# Shaping an antibody against ClpS

A tyrosine with acidic neighbours sits on a helix of ClpS, the ATP-dependent Clp protease adaptor, and marks the site that this antibody Fv faces.

The target sequence is: MLKRVLATTLPDTDVEALQRALNERLPRYAVILYNDDYHAMDYVVEALVKSVPDLIVEEAVGIMFEAHNTGSAVVIVCLLEQAELYRDRIQSYGLGAGIKKE

The starting design is: VH: QVQLVQSGAEVKKPGASVKVSCKASGYTPTIYAIEWVRQAPRQGLEWMGEIYLETPYVRLNQKFKDRVTMTRDTSTSTVYMELSSLRSEDTAVYYCARKELGVGMGYWGQGTLVTVSS VL: DIVMTQTPLSLSVTPGQPASISCRSSQSLLYKGGTNNLYWYLHKPGQPPQLLIYEASNRYSGVPDRFSGSGSGTDFTLKISRVEAEDVGVYYCMQQFQTPLTFGGGTKVEIK

Numbering runs sequentially along each chain. Antibody residues are marked heavy or light, and all others belong to the target. Each mutant is compared with the template, the best design so far. Every structure and binding verdict here is a computed prediction, not a measurement.

1. Is predicted binding stronger or weaker in the light Q98A mutant? Stronger. In CDR-L3, light Gln98 lies against target Tyr38 and hydrogen bonds to it. Alanine keeps the packing, while light Gln27 picks up a hydrogen bond to Tyr38. The smaller side chain may let the ring settle between the two loops. This mutant becomes the template.

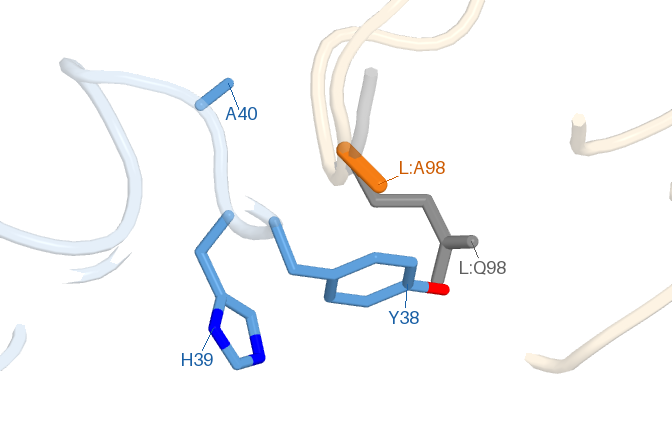
Light Q98A is shown with the old side chain gray, the new one orange, and target Tyr38, His39 and Ala40 blue. Throughout, dashed lines are the polar contacts of just the one model drawn; a bond that most other predictions lack is treated as absent in the text.

2. Where does light Q27F belong in the predictions: stronger binder, weaker binder or no change? No change. This CDR-L1 swap gives up the hydrogen bond to Tyr38, and phenylalanine finds no lasting contact. That bond therefore seems an unlikely explanation for the previous gain. The template keeps glutamine.

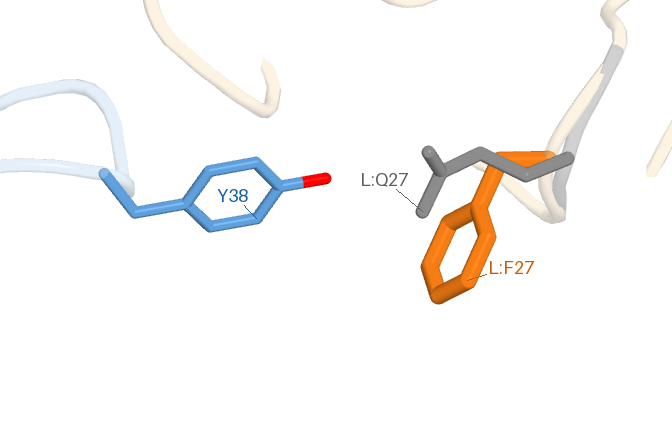
Light Q27F is shown with target Tyr38.

3. Would you expect heavy R59M to help the antibody engage ClpS? No, predicted engagement seems unaffected. Heavy Arg59, in CDR-H2, hydrogen bonds to the backbone of Asp36 and His39 and rests against Asp37 and His68. Methionine only grazes the latter pair. Perhaps arginine's bonds do little more than repay the cost of shedding water. The swap is set aside.

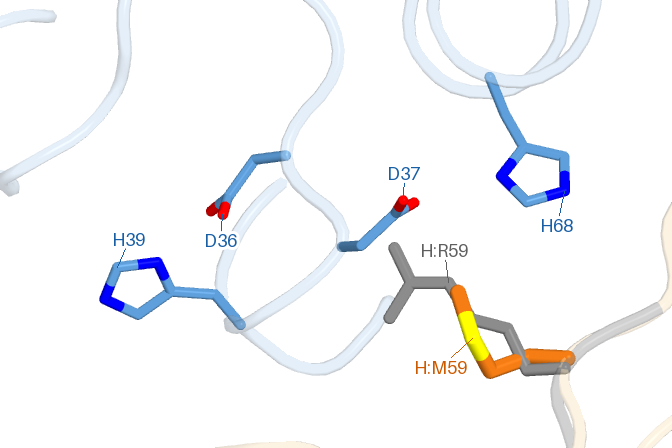
Heavy R59M is shown with target Asp36, Asp37, His39 and His68.

4. Is the light L101F mutant predicted to bind better than the template, worse or the same? Worse. Phenylalanine turns a glancing CDR-L3 contact with Ala40 into real packing, but CDR-L1 suffers. Light Tyr31 leaves Tyr93, and the hydrogen bonds from light Lys32 to Ser92 and light Thr35 to Glu46 disappear. The added bulk probably shifts how the light chain sits, and leucine stays.

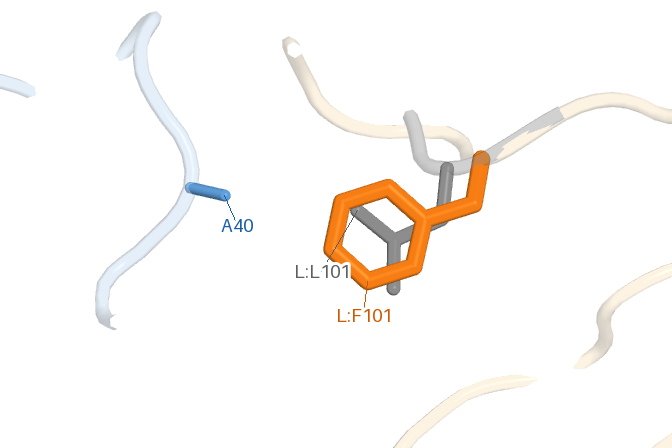
Light L101F is shown with target Ala40.

5. In the model, does heavy P56T tighten or loosen the complex? Neither. Heavy Pro56, in CDR-H2, just brushes His68 and Asn69. Threonine makes no consistent contact, and heavy Arg59 stops leaning on Asp37. Proline's rigid ring appears dispensable, though it remains in the template.

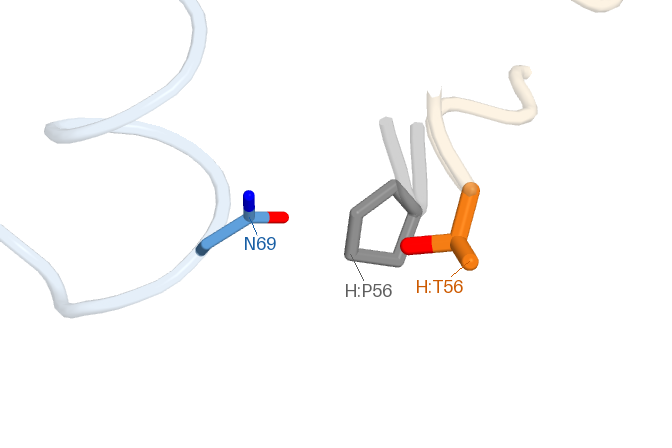
Heavy P56T is shown with target Asn69.

6. What is the computed verdict on light Y31K? Detrimental. Light Tyr31, in CDR-L1, lies across Tyr43, Glu46 and Tyr93 and hydrogen bonds to Glu46. Lysine keeps Tyr43 and forms a salt bridge with Glu46, but loses Tyr93. Elsewhere, heavy Tyr57 gains contact with Met41, and light Phe97 with Tyr38. A charge pair seems poor compensation for uncovering aromatic surface, and the swap is dropped.

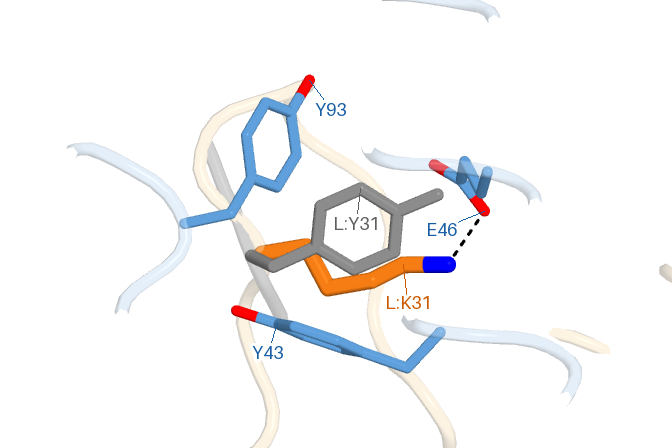
Light Y31K is shown with target Tyr43, Glu46 and Tyr93.

7. Which word fits predicted binding after light N37Y, stronger or weaker? Stronger, by a wide margin. The short asparagine in CDR-L1 hardly reaches Tyr43. Tyrosine presses against both Asp42 and Tyr43 and hydrogen bonds to Glu46, while heavy Tyr57 gains packing with Met41. The ring likely fills an underused space, with a hydroxyl well suited to the acidic surroundings. This mutant is the new template.

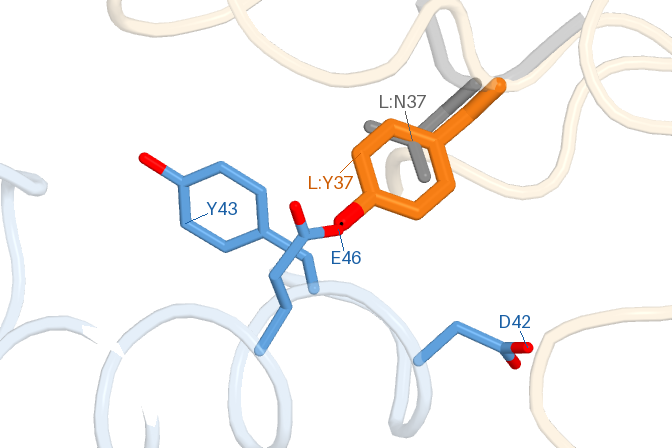
Light N37Y is shown with target Asp42, Tyr43 and Glu46.

8. On this template, would you class light Y31K as a stronger binder, a weaker binder or no change? A weaker binder, the model says. Tyrosine contacts Tyr43 and Tyr93, whereas lysine holds only Tyr43, this time without a salt bridge. Both lysine mutants lose Tyr93, which suggests that covering it matters. The template stands.

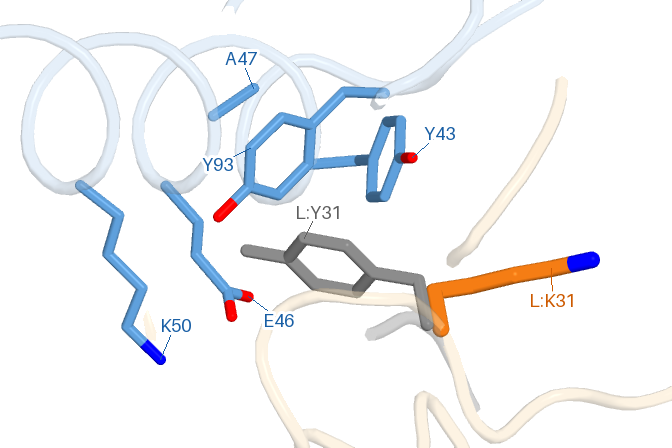
Light Y31K is shown with target Tyr43, Glu46, Ala47, Lys50 and Tyr93.

9. Should light Y31L help the antibody engage its target? Yes, it is predicted to help. Leucine retains Tyr43 and Tyr93 and also nestles against Glu46, Ala47 and Lys50. Light Phe97 gains Tyr38, although heavy Tyr57 and heavy Leu101 lose Met41. A compact, branched hydrophobe apparently fits this patch more closely than a ring does. The swap joins the template.

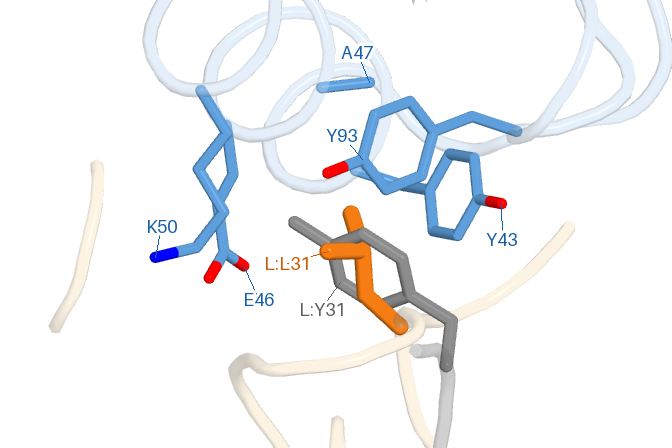
Light Y31L is shown with target Tyr43, Glu46, Ala47, Lys50 and Tyr93.

10. Does heavy G102F leave modelled binding better, worse or the same? The same. Heavy Gly102, in CDR-H3, hydrogen bonds to Asp42 through its backbone. Phenylalanine preserves that bond and adds packing against Asp42, Val45, Glu46 and Val57, while heavy Leu101 regains Met41. The contacts do not explain why this brings no benefit. Glycine is retained.

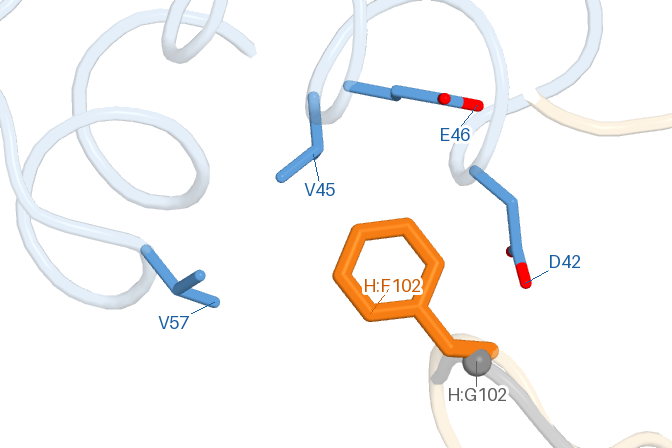
Heavy G102F is shown with target Asp42, Val45, Glu46 and Val57.

11. Does light L31E tighten or loosen the modelled complex? It loosens it. Glutamate still meets Tyr43 and Tyr93 and forms a salt bridge with Lys50, but gives up leucine's wider packing and puts negative charge beside Glu46. Although new contacts appear elsewhere, light Thr35 loses its backbone hydrogen bond to Glu46, and light Tyr37 its bond to the Asp42 backbone. Repulsion and poorer packing plausibly outweigh the gains. Leucine stays.

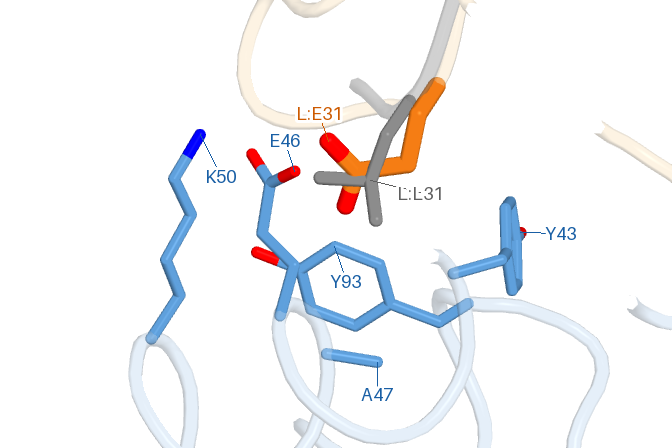
Light L31E is shown with target Tyr43, Glu46, Ala47, Lys50 and Tyr93.

12. What verdict does the model give heavy I31L? Neutral. At this CDR-H1 position, isoleucine and leucine both rest on Glu58 and Val61. Moving the branch of the side chain seems to matter little to this surface, and the template is unchanged.

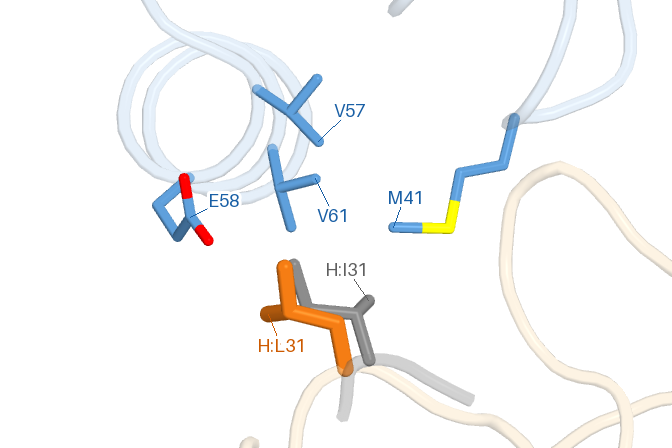
Heavy I31L is shown with target Met41, Val57, Glu58 and Val61.

13. Stronger or weaker: which describes predicted binding with light G34R? Weaker. Light Gly34, in CDR-L1, only skims Glu46 and Lys50. Arginine lies against Lys50, bringing positive charges together. Light Leu31 also loses Lys50, and light Thr35 its backbone hydrogen bond to Glu46. Repulsion, the loss of glycine's flexibility or both may unsettle the loop. The swap is discarded.

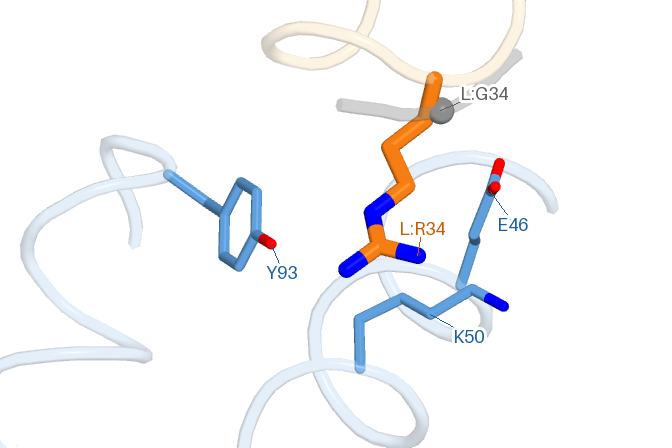
Light G34R is shown with target Glu46, Lys50 and Tyr93.

14. Into which bin does heavy Y52L fall: stronger binder, weaker binder or no change? No change is predicted. Heavy Tyr52, in CDR-H2, covers Met41 and Phe65, while leucine reaches only Phe65. Heavy Tyr57 trades Met64 for Met41, which may make up the difference. The template keeps tyrosine.

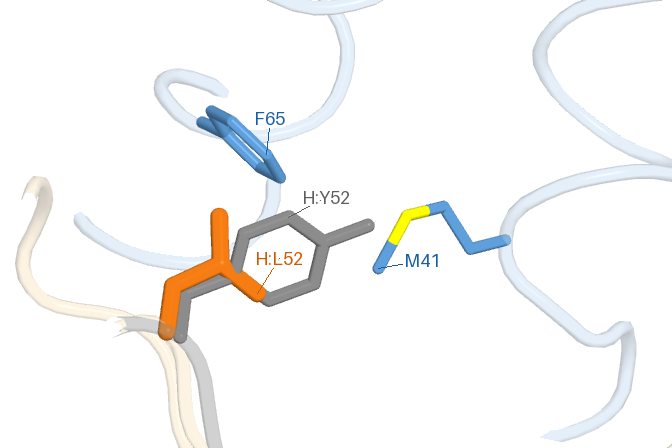
Heavy Y52L is shown with target Met41 and Phe65.

15. Would you expect light L101T to improve engagement? No, it looks unaffected in the model. Threonine gives up leucine's faint contact with Ala40, and light Thr99 loses a hydrogen bond to the Asp37 backbone. Taken with the phenylalanine mutant, this suggests that the position tolerates a smaller residue more readily than a larger one. Leucine remains.

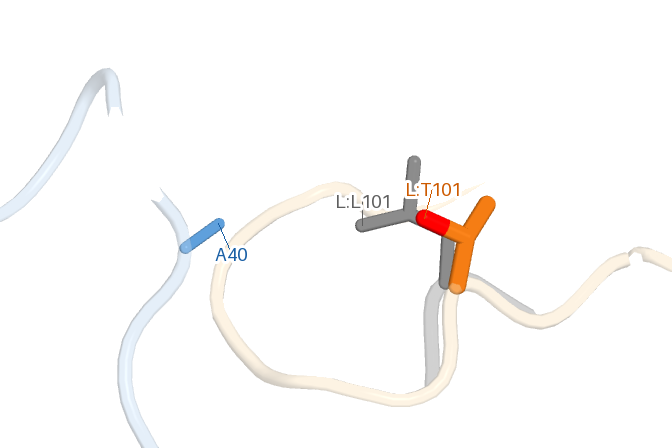
Light L101T is shown with target Ala40.

16. Is heavy R59S better than the template, worse or the same in computed binding? The same. Arginine here leans on Asp37 and hydrogen bonds to the His39 backbone, whereas serine has no persistent contact. As with methionine, removing these interactions seems to cost little. The swap is not carried forward.

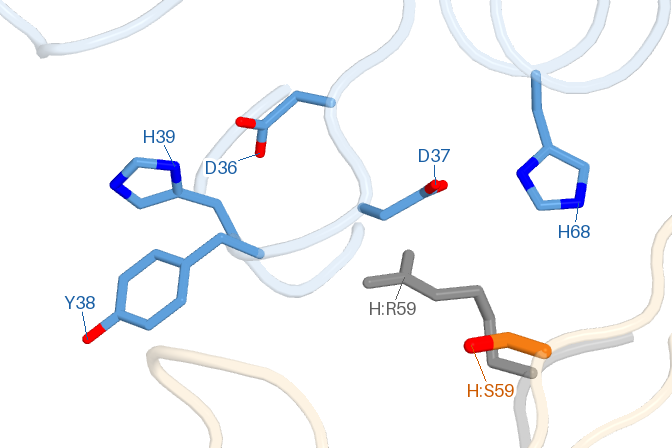
Heavy R59S is shown with target Asp36, Asp37, Tyr38, His39 and His68.

17. Is the modelled complex tighter or looser with heavy T55L? Neither. Threonine and leucine both sit against Phe65 from CDR-H2. The larger hydrophobe finds no additional partner, which may be why it adds nothing. Threonine stays.

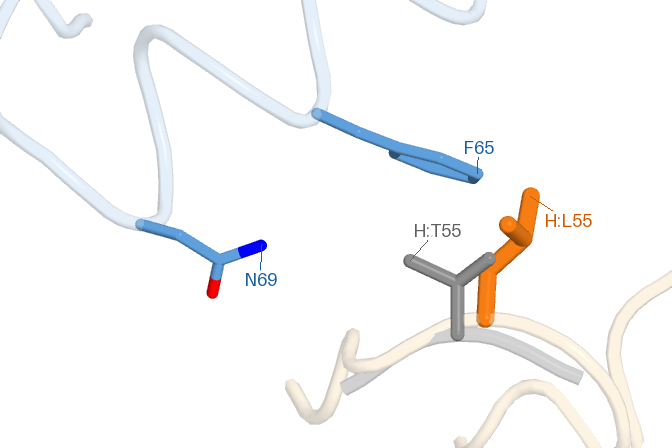
Heavy T55L is shown with target Phe65 and Asn69.

The best design overall combines light Q98A, light N37Y and light Y31L. It is predicted to bind far better than the start, and its interface is modelled with confidence.

Its sequence is: VH: QVQLVQSGAEVKKPGASVKVSCKASGYTPTIYAIEWVRQAPRQGLEWMGEIYLETPYVRLNQKFKDRVTMTRDTSTSTVYMELSSLRSEDTAVYYCARKELGVGMGYWGQGTLVTVSS VL: DIVMTQTPLSLSVTPGQPASISCRSSQSLLLKGGTNYLYWYLHKPGQPPQLLIYEASNRYSGVPDRFSGSGSGTDFTLKISRVEAEDVGVYYCMQQFATPLTFGGGTKVEIK

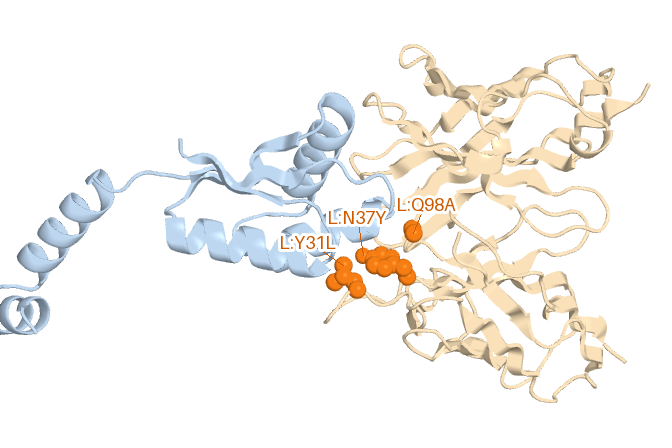
The whole final complex is shown with ClpS pale blue, the antibody pale orange and the side chains that differ from the start as orange spheres.

What does ClpS want from a binder? The predictions favor a close, uncharged fit around Tyr43, Glu46 and Tyr93. That means tyrosine at light 37, to pack against the helix and hydrogen bond to it, and a compact hydrophobe such as leucine at light 31. Beside Tyr38, they favor alanine over glutamine at light 98, while light Phe97 and light Thr99 pair with the target's backbone.

The heavy chain covers the surface around Met41, Val61 and Phe65, where the swaps tried make little predicted difference. The things to avoid lie in the light chain: either charge at light 31, even when it makes a salt bridge, arginine at light 34 beside Lys50, and a bulky ring at light 101.